# Reading a minibinder interface on an RlpA-like barrel

The surface covered by this binder is mostly loops, with a short stretch of strand, and it mixes exposed hydrophobic side chains with charged and polar groups. It belongs to an RlpA-like double-psi beta-barrel domain-containing protein from Agaricales, and the sequence shown may be a single domain of that protein.

Target: MVNTKSFFATLAALSLSIGSATAFTGRASWDVLGTKPCPIECDKNLDYRVALPITLFPNGERCCERVHVQYQDRGIDVTFTDLCLSCANSFNISLSHQAFSQIADLKLGQIYPVDWTFFPKA

Starting binder, a helical miniprotein of 71 residues: SLAAMRAQITPETSEEVKELLFRYLKRKYRPGGVPKTDAQIRRRALKIFRENGSDPVWFVKARNYLKRYLQ

Modelled complex:
Amino acid sequence: MVNTKSFFATLAALSLSIGSATAFTGRASWDVLGTKPCPIECDKNLDYRVALPITLFPNGERCCERVHVQYQDRGIDVTFTDLCLSCANSFNISLSHQAFSQIADLKLGQIYPVDWTFFPKA
Amino acid sequence: SLAAMRAQITPETSEEVKELLFRYLKRKYRPGGVPKTDAQIRRRALKIFRENGSDPVWFVKARNYLKRYLQ
């Protein structure tokens, strides 16, 4: 008989892993991004940036953290530096044009679906 | 609390947020993006407010963010 206790523990671990390593899915657009809501030290990383929904991170939680953004078979790593006021009640994001152009033609304006997740802090 | 956040939404604070949005967008687009007129920028500010301004969480957080950004 297969060890059912080990099997349940594995399933529980996978469930916790999914819950703690959540990838979010939404639309990504590009725009002029600011850096002002974050600590001054991340202001210096200007080219590859993302604005995240204001209602998810209203106090700048996780500001300056790295975010992986995936579109189809293309990905880009960006710094969370701004809040997206038009992205509320969604998992939509806004990228700097430099970041967006690495994964899609700027002429598209926006792309969907886009998966994004925070990197573990180094 | 949600009730405290909802209480912050008044005609006076709503007009304040619309104006803060306008100033925020104007500063955001000024440095060299596609040229936009004040009328275009105000129209976008009003659209953002129309779509989000009845949500108490959005209202309080946006108002606080915009005030900090524009100081």

All structures and effects on binding are computed, and none has been tested by experiment. Each variant is compared with the parent, the best design so far, and takes its place only by ranking higher. Replacements always refer to the binder.

## W58N and Y69Q

What happens when two aromatic residues in helix 4 become amides?

Prediction: Predicted binding is greatly reduced. In the parent, W58 rests on target T55 and hydrogen-bonds to the backbone of target L85, while Y69 meets target K36 through packing and a backbone hydrogen bond. The variant has no reliable docked position. Lost ring surface is a plausible cause, though the two effects cannot be separated.

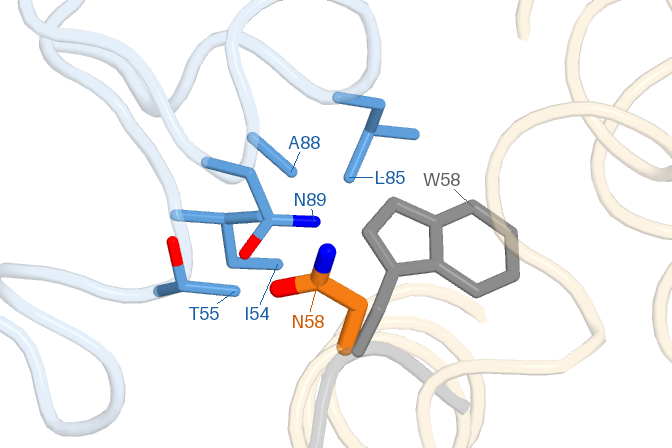
W58N near target I54, T55, L85, A88 and N89, with the variant laid onto the parent's pose (old side chain gray, new one orange, target residues blue). These views use one predicted model apiece and draw its polar contacts as dashes; some don't hold up in repeat predictions, and the text doesn't count them.

## S14T

How does an added methyl group at position 14, in helix 2, affect binding?

Prediction: Predicted affinity is higher, and S14T is carried forward. Neither serine nor threonine steadily touches the target, and binder K61 loses its packing on target I54. The contacts do not explain the gain, which may be indirect.

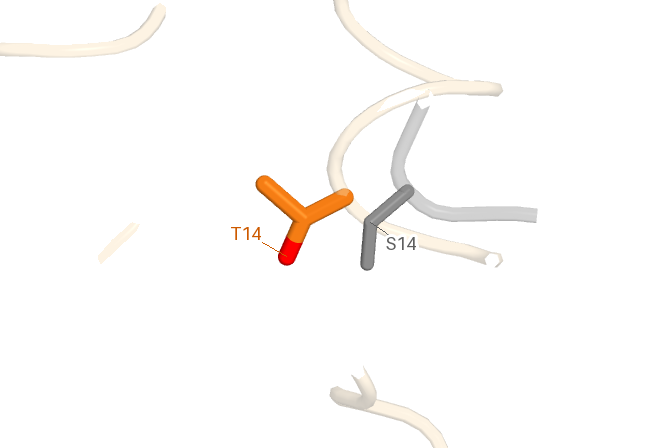
S14T, with no target residue close enough to draw.

## Y69D

What follows from placing an acid at the end of helix 4?

Prediction: The variant ranks lower. D69 still packs on target K36 and adds a backbone hydrogen bond to it. Elsewhere, binder R30 reaches target W30 and binder K28 packs on target D31, but D31 loses its hydrogen bond from binder Y29 and its salt bridge with binder R44. Those losses may outweigh the gains.

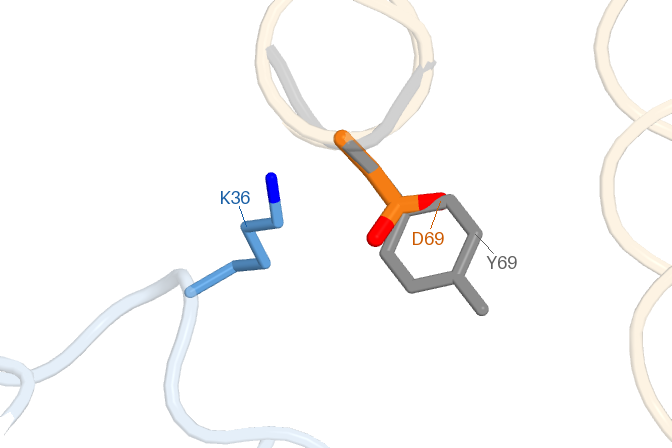
Y69D beside target K36, with the parent laid onto the new pose.

## Y69M

How does flexible, nonpolar methionine fare at the same position?

Prediction: It is computed to be strongly unfavorable. Both side chains pack on target K36, so the contacts leave the drop unexplained. Together with Y69D, this suggests that tyrosine's ring or hydroxyl supplies something beyond simply touching the lysine.

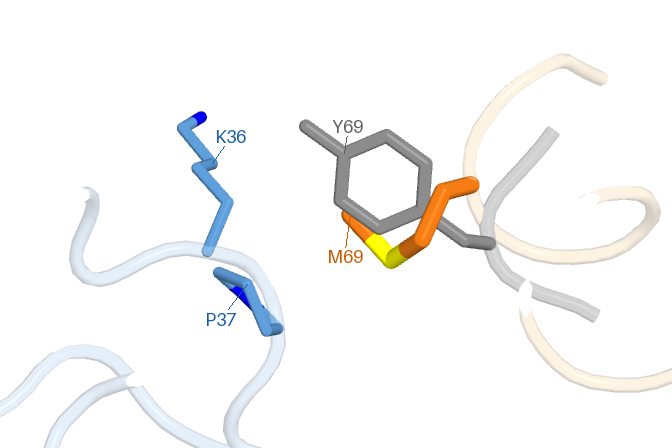
Y69M beside target K36 and P37.

## W58F

What does a smaller aromatic ring do at position 58?

Prediction: Predicted affinity is much lower. Tryptophan packs on target T55 and A88 and hydrogen-bonds to the backbone of L85. Phenylalanine has no ring NH to donate and packs on target I54 instead. Binder Y65 gains a hydrogen bond to target D82, but the binder R44 salt bridge disappears. Both the breadth and the donor of tryptophan probably matter.

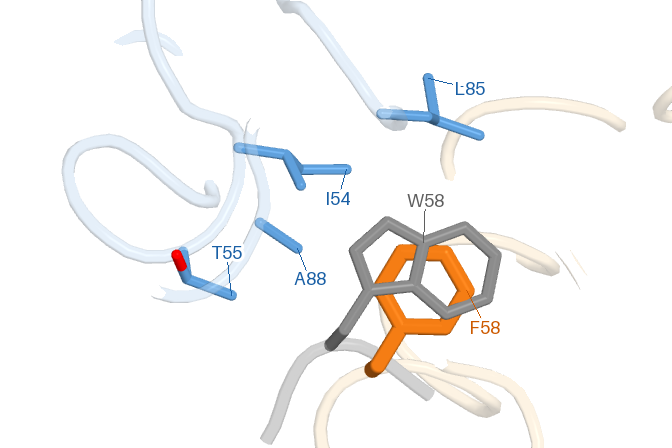
W58F among target I54, T55, L85 and A88.

## D55E

What is the effect of lengthening the acid in the loop before helix 4?

Prediction: Predicted binding is reduced. Either residue only grazes target N89 in these models, so no lost contact accounts for the result. Aspartate's shorter reach may suit the loop better.

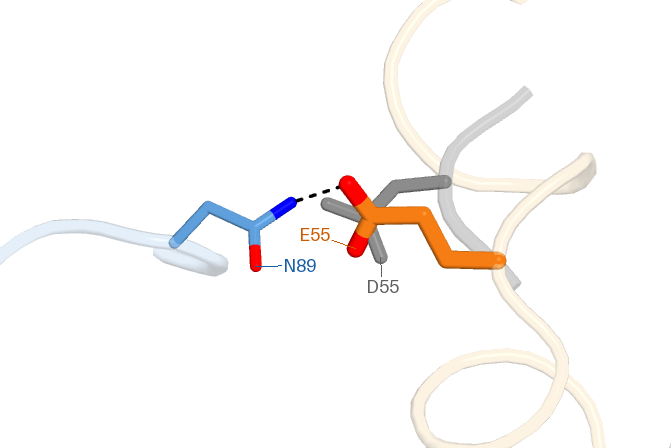
D55E near target N89.

## D55L and A62K

How does leucine in that loop combine with lysine in helix 4?

Prediction: The pair ranks far lower. In the parent, D55 lies at the edge of target N89, and A62 just brushes target I54 and L85. The variant cannot be placed with confidence. A long, charged lysine may fit poorly against those hydrophobic residues, but losing the aspartate could also be responsible.

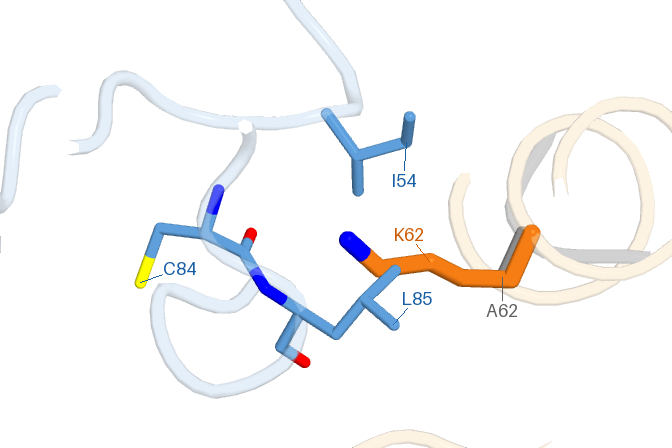
A62K near target I54, C84 and L85, with the variant laid onto the parent's pose.

## K28R

What comes of exchanging one positive side chain for another in helix 2?

Prediction: The exchange is computed to be unfavorable. Arginine keeps the salt bridge to target D82 and the packing on L33, but loses lysine's packing and backbone hydrogen bond at target V32. Binder Y29 also loses contacts with target D31 and V32. Lysine's compact tip seems to fit this loop better.

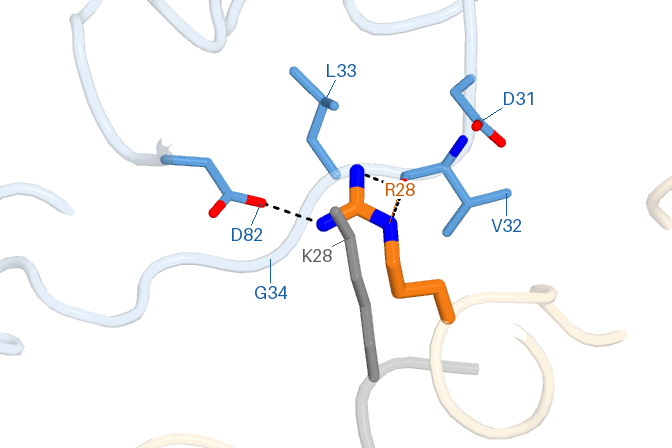
K28R among target D31, V32, L33, G34 and D82.

## F49Y and K61Y

What happens with new tyrosines in helices 3 and 4?

Prediction: Predicted binding is improved, and both replacements join S14T in the parent. Position 49 has no lasting target contact before or after. Y61 gives up lysine's hydrogen bond to the backbone of target T55, keeps the packing on T55 and P58, and adds I54. A flat ring plausibly suits this largely nonpolar patch, although neither replacement is tested alone.

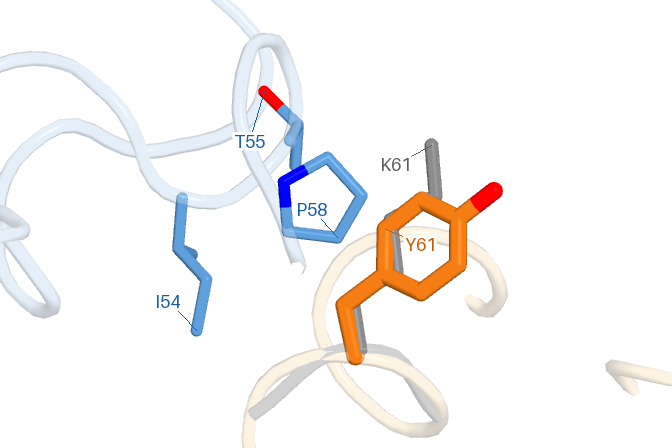
K61Y beside target I54, T55 and P58.

## Y24F and Y61W

What results from removing a hydroxyl in helix 2 and enlarging a ring in helix 4?

Prediction: Predicted affinity is far lower. F24 packs on target L85 just as tyrosine does. W61 keeps target I54 and P58 but trades T55 for N59. In helix 3, binder I48 leaves target S86 and binder N52 loses its hydrogen bond to the A88 backbone. The larger ring may shift the binder, though the missing hydroxyl could contribute.

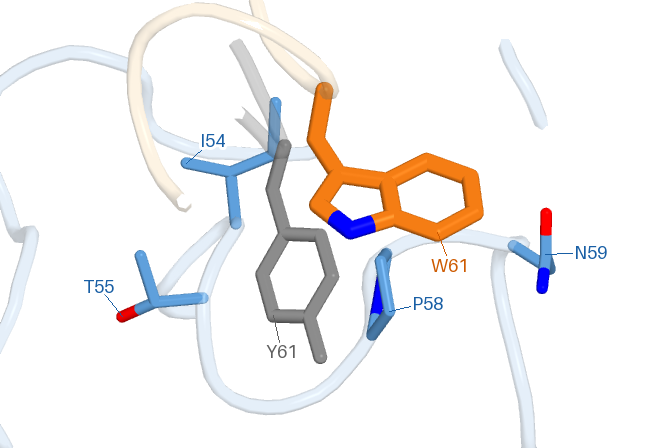
Y61W among target I54, T55, P58 and N59.

## R30E

How does a charge reversal at the end of helix 2 fare?

Prediction: It ranks lower. Neither side chain makes a steady target contact. Binder Y65 gains a hydrogen bond to target D82, while binder I48 and N52 lose their S86 packing and A88 hydrogen bond, respectively. The cause is unclear, though added negative charge may be unwelcome on the side facing target D31.

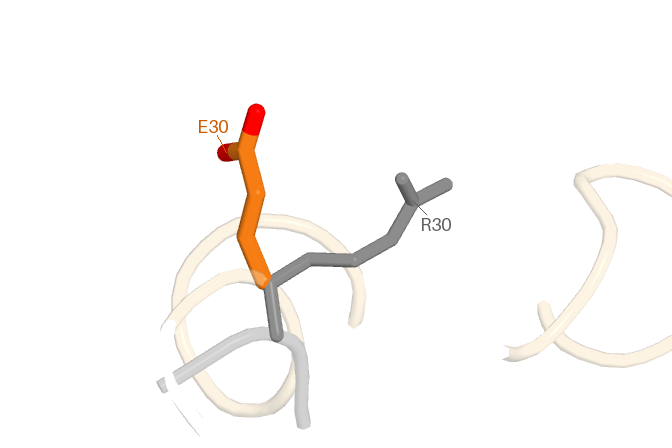
R30E, with the parent laid onto the new pose and no target residue close enough to draw.

## Y61N

What does a small polar side chain do at position 61?

Prediction: Predicted binding is reduced. Asparagine still touches target I54 and P58 but not T55. Binder K28 loses its salt bridge to target D82, which gains a hydrogen bond from binder Y65. Tyrosine's fuller coverage of the patch appears useful.

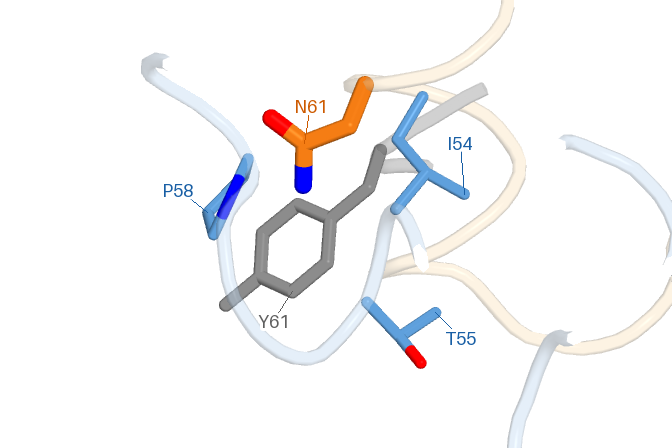
Y61N beside target I54, T55 and P58.

## N52W and R68I

What follows from making two positions in helices 3 and 4 hydrophobic?

Prediction: The combination is computed to be highly unfavorable. W52 packs on target S86 and A88 but lacks asparagine's hydrogen bond to the A88 backbone. Position 68 stays peripheral, grazing target K36 instead of P58 and N59. Binder Y29 and R44 both release target D31. The added packing seems a poor trade for these polar contacts, but either replacement could be the cause.

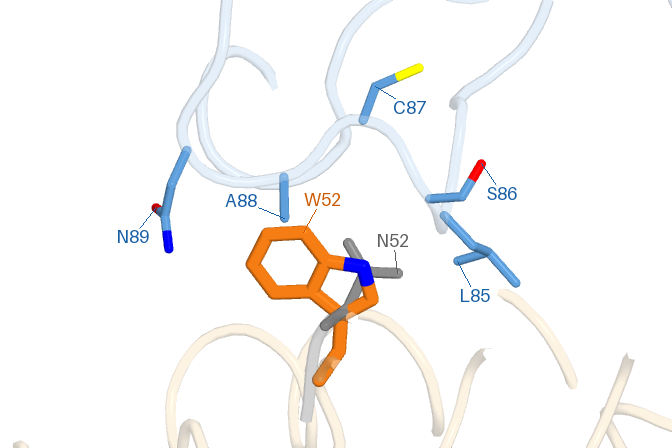
N52W near target L85, S86, C87, A88 and N89.

## K28Q and Y29L

How do glutamine and leucine fare side by side in helix 2?

Prediction: This variant ranks much lower. Q28 hydrogen-bonds to target D82 but cannot form lysine's salt bridge, and the hydrogen bond to the V32 backbone is gone. L29 makes no steady contact, whereas tyrosine hydrogen-bonds to target D31 and packs on D31 and V32. The pair probably loosens the hold on both target acids.

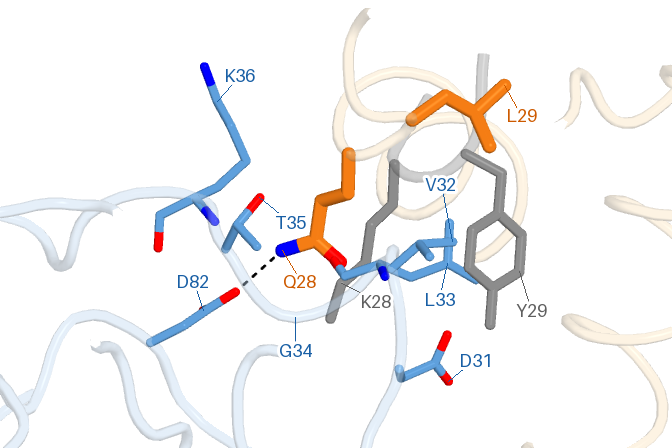
K28Q and Y29L near target D31, V32, L33, G34, T35, K36 and D82.

## L21R

What happens when a helix 2 leucine becomes arginine?

Prediction: Predicted affinity falls sharply. L21 only brushes target L85, yet the variant has no dependable binding pose. A charge here may disturb the binder's own packing or the nonpolar surroundings of L85.

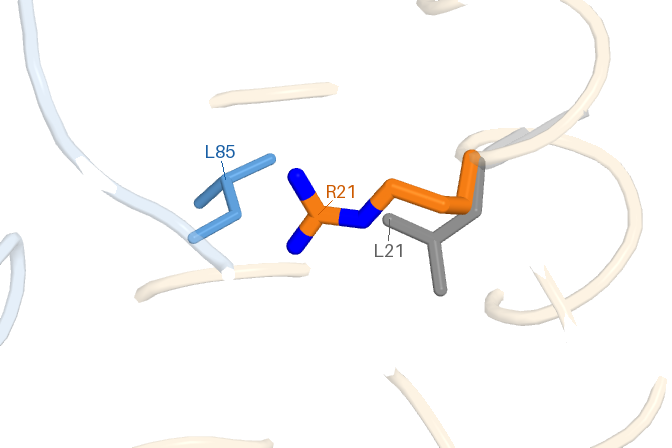
L21R near target L85, with the variant laid onto the parent's pose.

## Y65W and L66F

What is the effect of enlarging two neighbors in helix 4?

Prediction: Predicted binding is greatly reduced. Y65 packs on target P37, I54, L83 and L85. W65 keeps only L83 and turns to target C38, P39, N59 and G60. F66 still meets target L85, but binder I48, N52 and W58 each lose a contact. The combined bulk may be too much for this hydrophobic center.

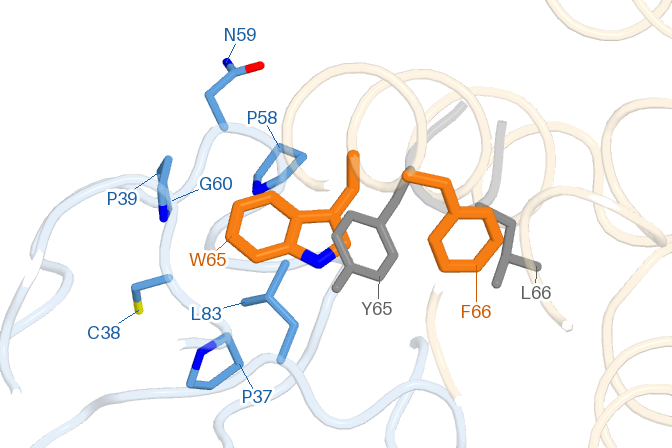
Y65W and L66F near target P37, C38, P39, P58, N59, G60 and L83.

## L21W and L66V

What comes of enlarging a leucine in helix 2 while shrinking one in helix 4?

Prediction: The pair is computed to be strongly unfavorable. In the parent, L66 packs on target L85 and L21 lightly touches it. No convincing complex emerges for the variant. Both new residues are hydrophobic, so shape seems to matter here, whether at the interface or within the binder.

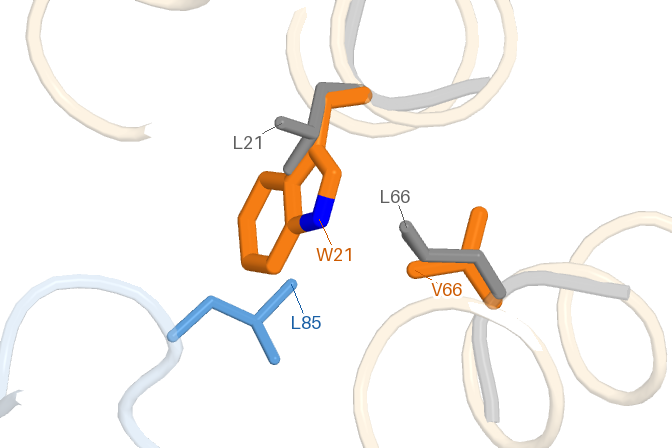
L21W and L66V near target L85, with the variant laid onto the parent's pose.

## D55N

How does a neutral amide compare with the loop's aspartate?

Prediction: Predicted affinity is much lower. Both residues hydrogen-bond to target N89, and binder I48 loses its packing on target S86. That hardly explains so large a drop. With D55E, it suggests that both charge and length count, perhaps because aspartate stabilizes the start of helix 4.

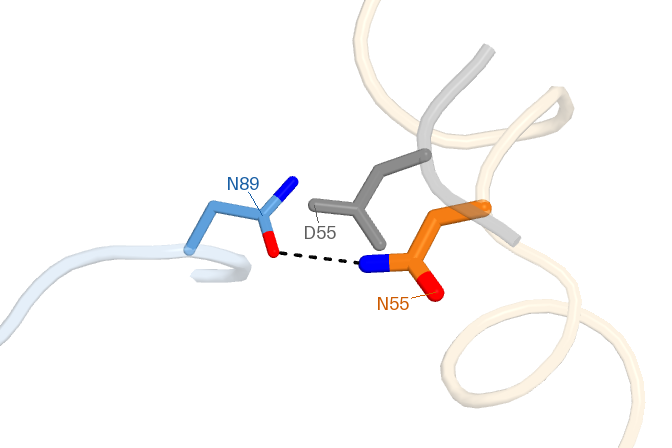
D55N beside target N89.

## Y49F and A62V

What happens when position 49 returns to phenylalanine and position 62 becomes valine?

Prediction: The variant ranks far lower. Position 49 remains out of steady contact. V62 packs on target L85, which alanine only grazes, but binder Y65 loses target I54 and L83, and binder W58 moves from target T55 to I54. Valine may crowd its neighbors, although Y49F could share responsibility.

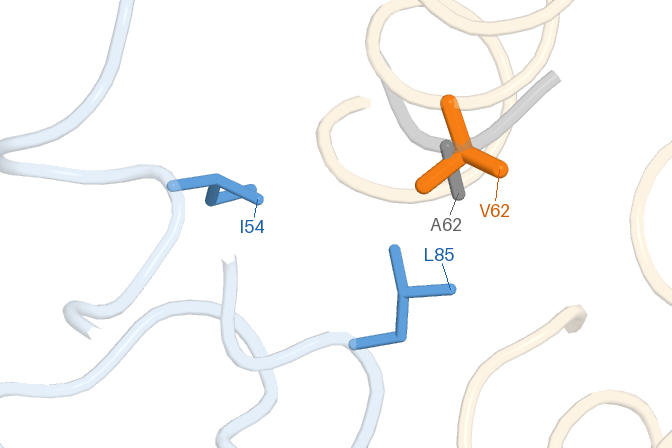
A62V beside target I54 and L85.

## The resulting design

The best design carries S14T, F49Y and K61Y. It ranks far higher than the starting binder, and its interface is modeled with confidence.

Final binder: SLAAMRAQITPETTEEVKELLFRYLKRKYRPGGVPKTDAQIRRRALKIYRENGSDPVWFVYARNYLKRYLQ

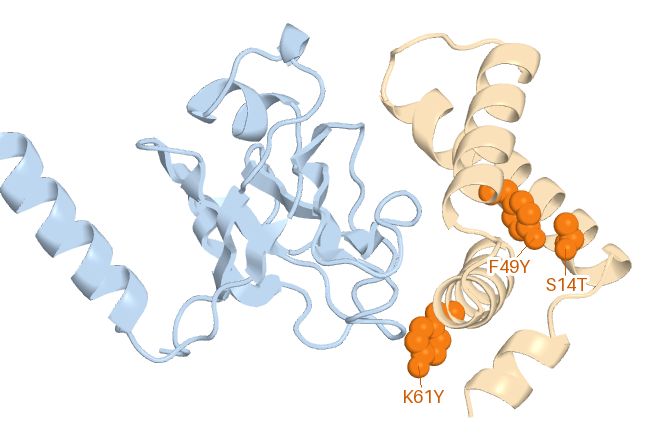
The whole final complex, with the target pale blue, the binder pale orange and the side chains that differ from the start as orange spheres.

## What this target wants from a binder

The predictions favor closely fitted nonpolar packing around target L85. Binder Y24, Y65 and L66 cover it, with Y65 also reaching target P37, I54 and L83. Leucine at binder position 21 and a small alanine at 62 line this region. Variants that add charge or bulk here rank far lower, though most carry paired replacements.

The aromatic residues of helix 4 appear to have distinct roles. The models favor tryptophan at binder position 58 to donate to the target L85 backbone, tyrosine at 61 to span target I54, T55 and P58, and tyrosine at 69 against target K36.

Around the rim, the predictions favor specific polar partners: binder K28 for target D82 and the V32 backbone, binder Y29 and R44 for target D31, binder N52 for the target A88 backbone, and binder D55 for target N89. Threonine at 14 and arginine at 30 are also preferred despite making no steady contact.

The computed results argue against assuming that similar side chains are interchangeable, as W58F, K28R, D55E and D55N all rank lower. They also argue against gaining local packing at the expense of established contacts elsewhere.